Antibody Fv replacements at the surface of a phage glutaredoxin domain

A phenylalanine on a helix rich in lysine and arginine marks the site on the target, a glutaredoxin domain-containing protein from Caudoviricetes. All structures and changes in binding described here are computed rather than measured.

Target sequence: MVKVYSKYNCKNCKQVKRLLKFSEIDYVEINVEDNEEAFKYVKEELGFSNLPVIVAQDVEPFEFNSIKVNEFVKSHAHG

Starting Fv: VH: QVQLVQSGAEVKKPGASVKVSCKASGYSTDPYYIHWVRQAPGQGLEWMGYILVENGYPKYNEKFRGKATMTSDTSASTAYMELSSLRSDDTAVYYCARLNVFYLSLAYWGQGTTVTVSS VL: DIVMTQSPSTLSASVGDRVTITCKASQDIDDYLAWYQQKPGKAPKLLISDADELDSGVPSRFSGSGSGTEFTLTISSLQPDDFATYFCQQYYSKSFTFGQGTKLEIK

Predicted structure:
């Protein structure tokens, strides 16, 4: 299960979600502005401030970093 | 700077096959999505499908399923497209283009490979 | 498939003119639309992504607008280098489709 933590009006969130969908990587979006527990999880438990945040079973959670997104896609793209 | 260099022009007879290559040069860490686009003489652009070079997994426009076979060689940063059972209406310029992963638009294009099928 | 329809098919104009090319999608594609320029014997060149974002190095006289189903490409003051064929293309679905093209000719 891939989770994408996002917020409204987030260009990087739009671009990452679009790339994941194109690459046939299934994910669930969790908007932290609509979910106080998700906001606390990202901010307080993970210690991240830059959205989107990707959480997946086989990698360490990461906040937005284009290199990490690209490596995630290369290893998880449909196949 | 990313450049895509395609193999040279081909002249084939009906029934033959042809394999076009598309090699990336330059430095990039982006997923290497290569799309193939056809342009028959005097006509518009027609999307044929794509391949992710890193995993070799293609996606075809249904119109070209069975006609085109897309493959890749990750170590050579090269995508290939083979056209089988050539007919005169397969005469076209075949372009490869690399996806811009931020936008999903086709940002970099090869020079095109002219395939001419005549008896 | 998402059908992309351009108008006009051919446009005659003079250097210095303001020109507008229209692209219609058969369904809502948000802003997932690119514009390309193609000159005879050359590969297409990306001009605009996401309906209105100019690609690097593209002259500012080019602009794009629209969302949903209707999009326009505008050249504010036509230059000799701008006579070419222009294509729109949607990337909303994984099955990309191009408009049929608009040939911009010198009057």

Binder residues are marked HC (heavy chain) or LC (light chain) and numbered sequentially along each chain; unmarked residues belong to the target. Initially, aromatic and aliphatic binder side chains surround that phenylalanine, F22, while LC carboxylates pair with K11, K14 and R18. Each mutant is built on, and compared with, the current lead, which changes only where stated.

Mutant 1. LC Y32E replaces a CDR-L1 tyrosine lying against K14 and R18, and LC K94L a CDR-L3 lysine touching F22 and E24. The pair is predicted to stabilize the complex, and the mutant becomes the current lead. LC E32 forms a salt bridge with R18, LC L94 stays against F22, and HC Y33 and HC Y50 now reach H78. Charge pairing and hydrophobic packing may both contribute.

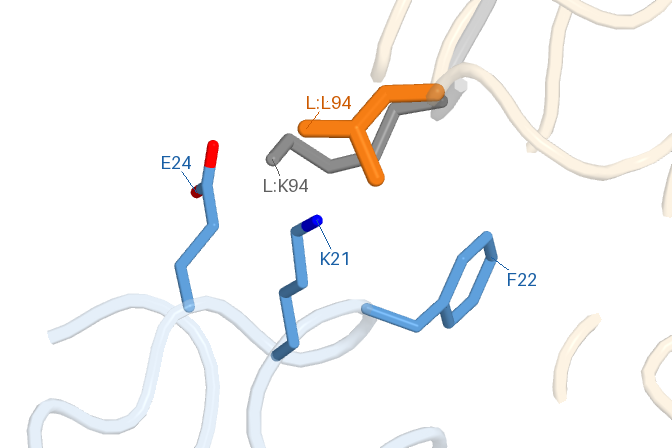
LC K94L, with the old side chain in gray, the new in orange, and target K21, F22 and E24 in blue. Here and below, any dashes link polar atoms that lie close in one sampled model; the description keeps to bonds found in a majority of the models.

Mutant 2. LC E53D shortens the CDR-L2 acid paired with K11, and LC F96R replaces a CDR-L3 ring resting on F22. The modelled interaction gets weaker. LC D53 keeps the salt bridge, but LC R96 only grazes F22, and HC Y103 loses a hydrogen bond to K11. Exchanging an aromatic neighbor of F22 for a charge is the likelier cause.

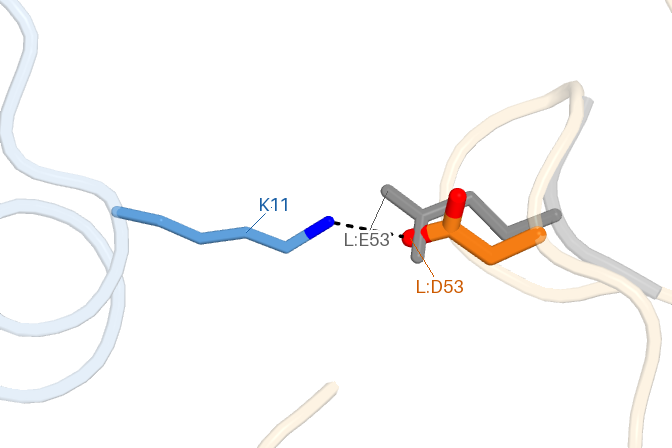
LC E53D beside target K11.

Mutant 3. HC L52F enlarges a CDR-H2 leucine touching H78, while LC Y92F alters a CDR-L3 tyrosine with no lasting target contact. The modelled interaction is essentially unchanged, and neither replacement is kept. HC F52 covers A77 as well as H78, and LC D30 pairs with K14, but HC E54 leaves K74. These shifts may offset one another.

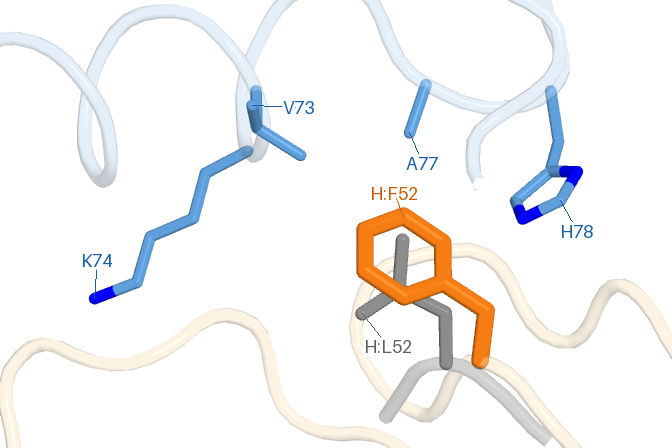
HC L52F with target V73, K74, A77 and H78.

Mutant 4. HC L52F, at the H78 contact, and LC E53D, at the K11 salt bridge, are combined with LC S95P, at a CDR-L3 position away from the target. The modelled interaction gets stronger, and all three enter the current lead. HC F52 again adds A77, LC D30 pairs with K14, and HC Y57 settles against E24, although LC L94 leaves F22. Proline may stiffen its loop favorably, but it is not tested alone.

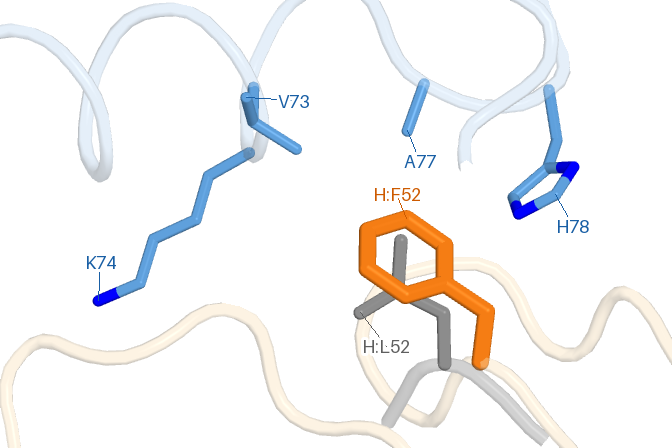
HC L52F near target V73, K74, A77 and H78.

Mutant 5. HC L104Y replaces the CDR-H3 leucine lying against R18 and F22, and LC E32F removes a carboxylate paired with R18. Together they are predicted to destabilize the complex greatly. HC Y104 retains only F22, while LC F32 lies along K14 and R18 without a salt bridge. Two added rings probably fit poorly around the arginine.

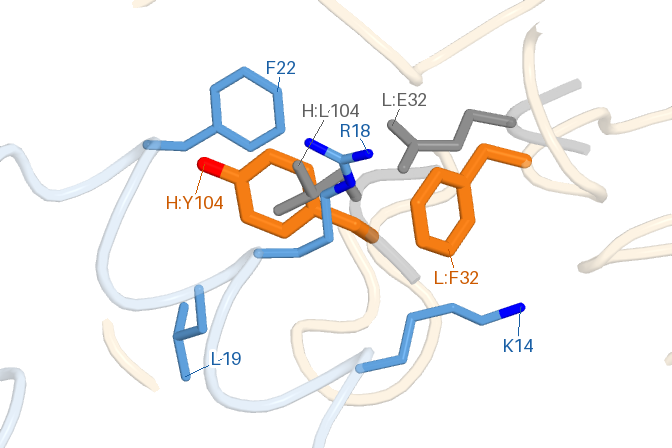
HC L104Y and LC E32F with target K14, R18, L19 and F22.

Mutant 6. HC D30T changes a CDR-H1 hydrogen-bond partner of N70, HC Y57W a CDR-H2 tyrosine that bonds to E24 and touches H78, and LC E32S an acid paired with R18. The modelled interaction gets much weaker. The tryptophan makes no stable contact, the threonine and serine scarcely reach the target, and CDR-H3 loses some packing on L19 and F22. Losing several polar contacts at once is a plausible cause.

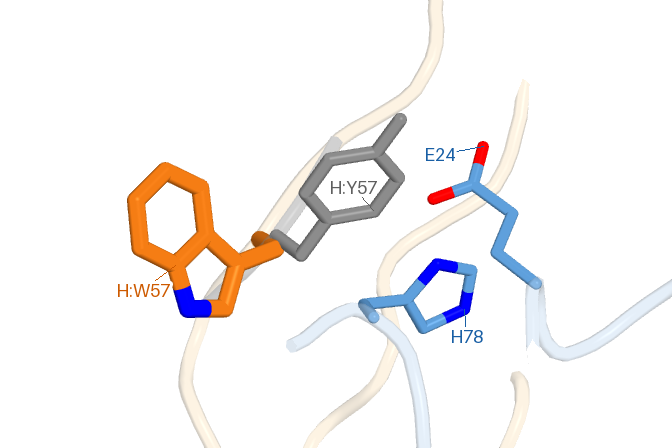
HC Y57W with target E24 and H78.

Mutant 7. HC L104H replaces the leucine against R18 and F22, and LC D50Y replaces a CDR-L2 aspartate that forms a salt bridge with R18. A large destabilization is predicted. The histidine disengages, LC Y50 leans on Q15 and R18, and the backbone of HC F102 loses its hydrogen bond to R18. The arginine appears to need polar partners that a ring cannot replace.

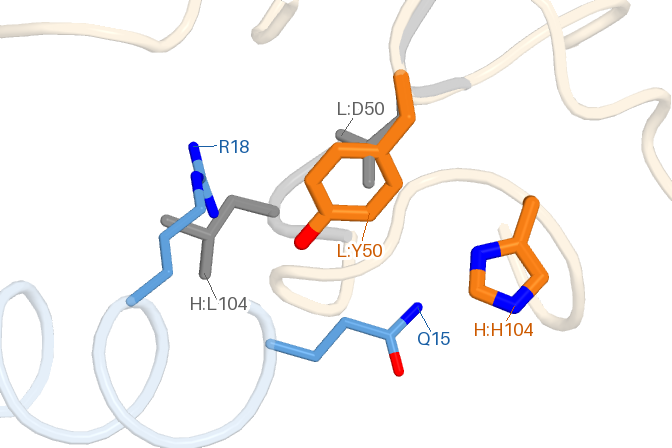
HC L104H and LC D50Y with target Q15 and R18, the old binder superposed on the new pose.

Mutant 8. HC Y33H alters a CDR-H1 tyrosine that contacts F22 and H78 and hydrogen-bonds to S23 and H78; HC Y57T removes the ring beside E24 and H78. The modelled interaction gets far weaker. HC H33 keeps only F22, HC T57 has no lasting contact, and HC Y50 and HC F52 both lose H78. The shorter side chains probably cannot span this patch.

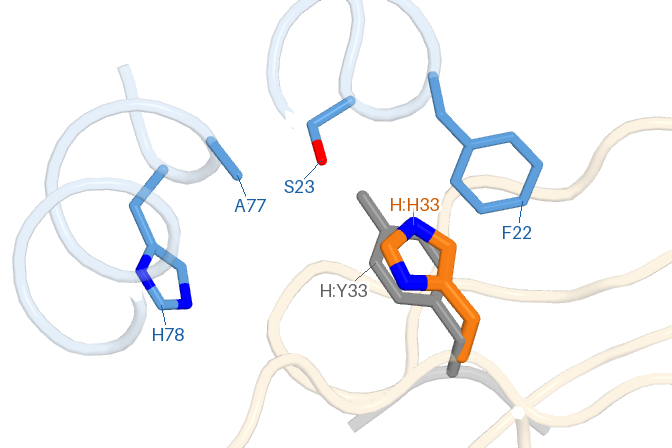
HC Y33H with target F22, S23, A77 and H78.

Mutant 9. HC Y32D replaces a CDR-H1 tyrosine without a persistent target contact, and LC Y91V a CDR-L3 tyrosine that just brushes R18. The mutant is predicted to stabilize the complex and becomes the current lead. Neither new residue engages the target, so the contacts do not explain the gain.

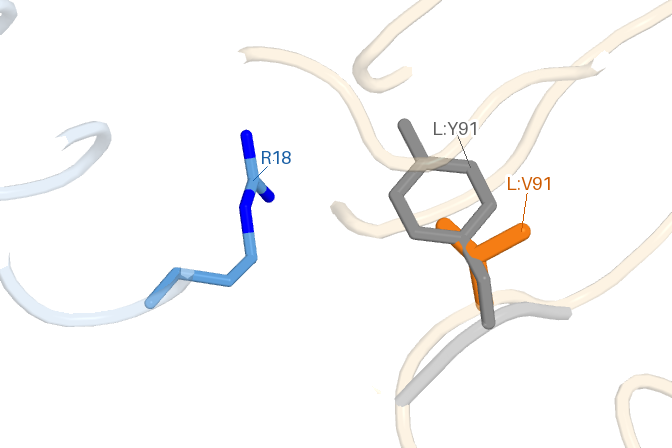
LC Y91V near target R18.

Mutant 10. HC Y50N removes a CDR-H2 ring touching F22 and H78, and HC Y103S a CDR-H3 tyrosine that lies along K11 and hydrogen-bonds to it. The modelled interaction weakens sharply. The new residues merely skim F22 and R18, respectively, and HC Y33 and HC F52 lose H78. The rings around H78 may hold one another in place.

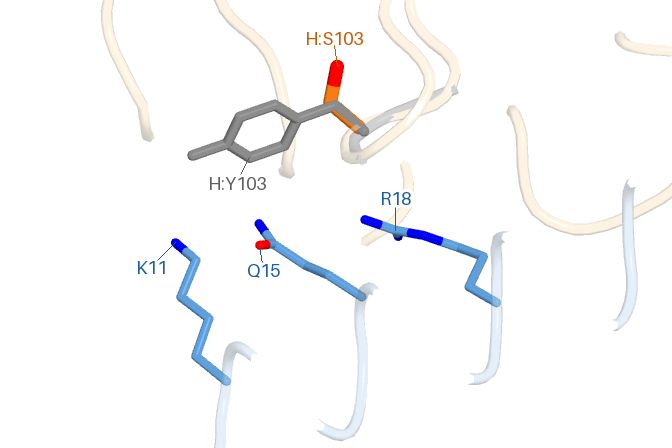
HC Y103S with target K11, Q15 and R18.

Mutant 11. HC Y33F removes the hydroxyl from the tyrosine bonded to S23 and H78. HC F102M replaces a CDR-H3 residue whose ring meets Q15, S66 and V69 and whose backbone bonds to R18. The pair is predicted to destabilize the complex severely. HC F33 retains only F22, while HC M102 touches Q15 and F64 and loses the R18 bond. Lost hydrogen bonds at either position could be responsible.

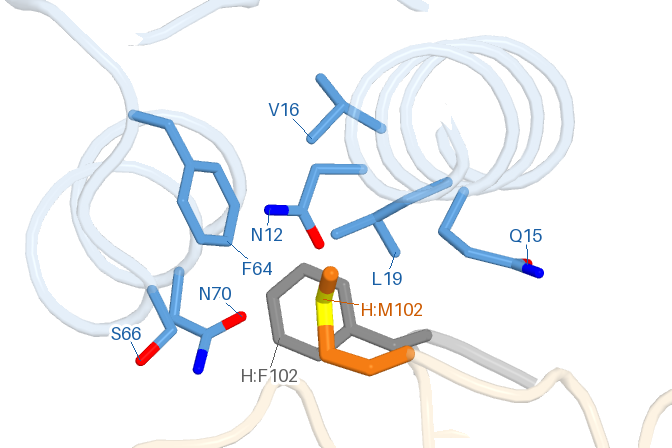
HC F102M among target residues including Q15, L19, F64 and S66.

Mutant 12. HC Y33E puts an acid in place of the tyrosine meeting F22, S23 and H78, and LC D31L removes a CDR-L1 salt bridge to K14. The modelled interaction gets much weaker. The Fv cannot be placed reliably, so its new contacts are unknown. A charge beside F22 and a missing partner for K14 could both be costly.

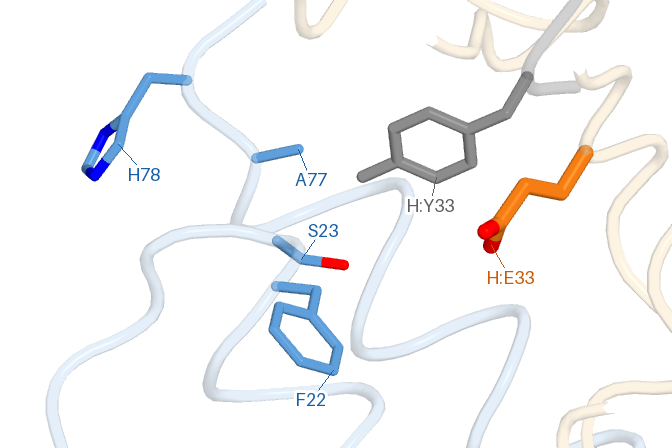
HC Y33E with target F22, S23, A77 and H78.

Mutant 13. HC T29E changes a CDR-H1 residue whose backbone bonds to K74, HC N55W a CDR-H2 residue at the fringe of A77 and H78, and LC E32Q an acid paired with R18. The combination is predicted to destabilize the complex. The backbone bond survives and HC W55 bonds to the K74 backbone, but LC Q32 hardly reaches R18 and HC L104 loses it. Looser packing around R18 may outweigh the added bond.

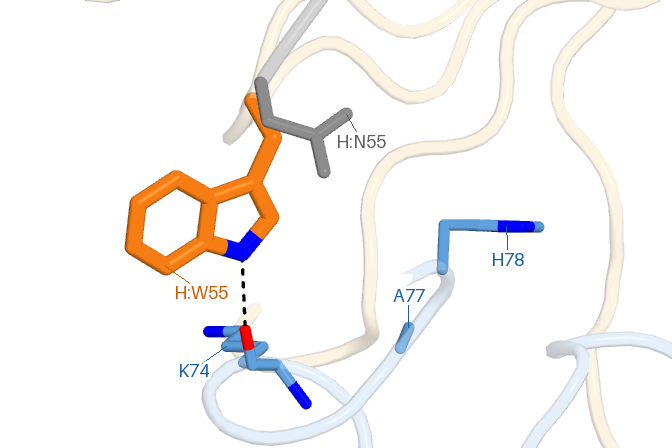
HC N55W with target K74, A77 and H78.

Mutant 14. HC Y57I replaces the ring at E24 and H78, and HC F102L the ring at Q15, S66 and V69. The modelled interaction gets weaker. HC I57 and HC Y50 shift to G79, and HC Y33 loses H78. HC L102 keeps Q15 and the backbone bond to R18 but gives up S66 and V69. Aliphatic side chains seem to cover these surfaces less fully.

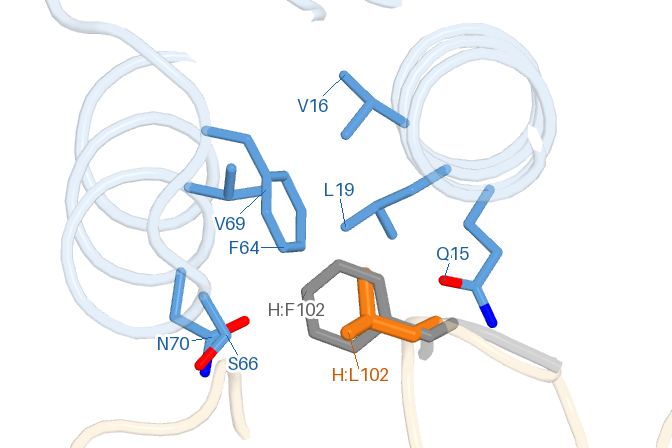
HC F102L among target residues including Q15, L19, S66 and V69.

Mutant 15. HC T29L alters the residue bonded through its backbone to K74, and HC L104W enlarges the leucine against R18 and F22. The complex is predicted to be greatly destabilized. The K74 bond persists, and HC W104 contacts L19 and F22, but HC Y33, HC Y50 and HC L99 all lose their packing on F22. The bulky indole probably pries this pocket apart.

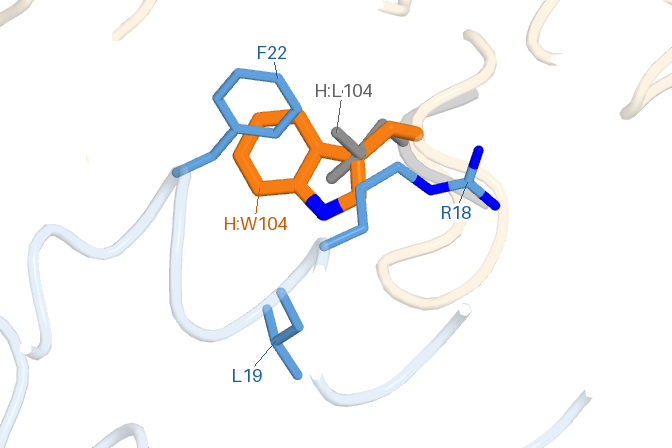
HC L104W with target R18, L19 and F22.

Mutant 16. HC F52L and LC E32Y restore starting residues in place of the ring on A77 and H78 and the acid paired with R18. The modelled interaction stays about the same, and the current lead is retained. HC L52 makes only glancing contact, while LC Y32 lies against K14 and R18. Tyrosine packing may compensate for the salt bridge, which cautions against crediting earlier gains to either position alone.

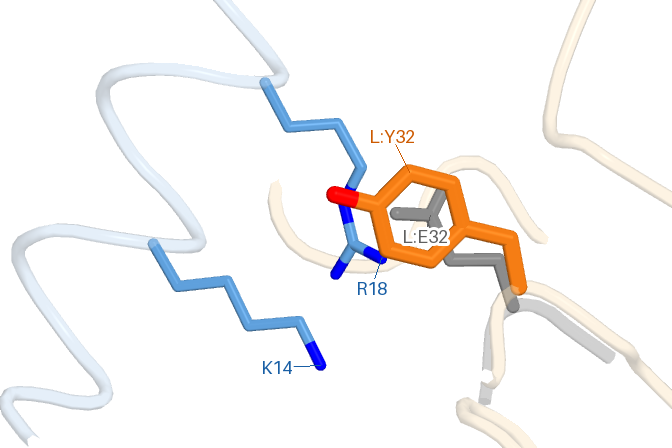
LC E32Y with target K14 and R18.

The best design overall is mutant 9, which carries HC Y32D and HC L52F together with LC Y32E, LC E53D, LC Y91V, LC K94L and LC S95P. Its modelled interaction is far stronger than that of the starting Fv, and its interface is predicted with confidence.

Final Fv: VH: QVQLVQSGAEVKKPGASVKVSCKASGYSTDPDYIHWVRQAPGQGLEWMGYIFVENGYPKYNEKFRGKATMTSDTSASTAYMELSSLRSDDTAVYYCARLNVFYLSLAYWGQGTTVTVSS VL: DIVMTQSPSTLSASVGDRVTITCKASQDIDDELAWYQQKPGKAPKLLISDADDLDSGVPSRFSGSGSGTEFTLTISSLQPDDFATYFCQQVYSLPFTFGQGTKLEIK

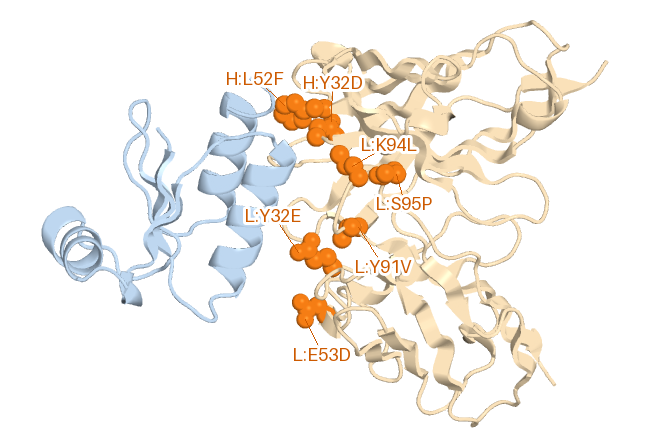
The final complex, with the target in pale blue, the binder in pale orange, and side chains that differ from the start as orange spheres.

The predictions favor a close-fitting hydrophobic pocket for F22, built from HC Y33, HC Y50, HC L99, HC L104 and LC F96. Beside it they favor tyrosines at HC 33, 50 and 57, which together offer rings to H78 and hydrogen bonds to S23, E24 and H78. Phenylalanine at HC 102 covers Q15, S66 and V69. The basic stretch of the helix is matched by acids: LC D53 for K11, assisted by HC Y103; LC D30 and LC D31 for K14; and LC D50 and LC E32 for R18. Tyrosine also appears acceptable at LC 32, as do glutamate at LC 53 and leucine at HC 52.

Because every mutant combines replacements, these preferences are inferred rather than isolated. With that limit, the predictions argue against placing a charge in the F22 pocket, exchanging HC L104 for a ring, trimming the contacting HC aromatics or removing the HC Y33 hydroxyl, and giving up the acids at LC 31 and LC 50.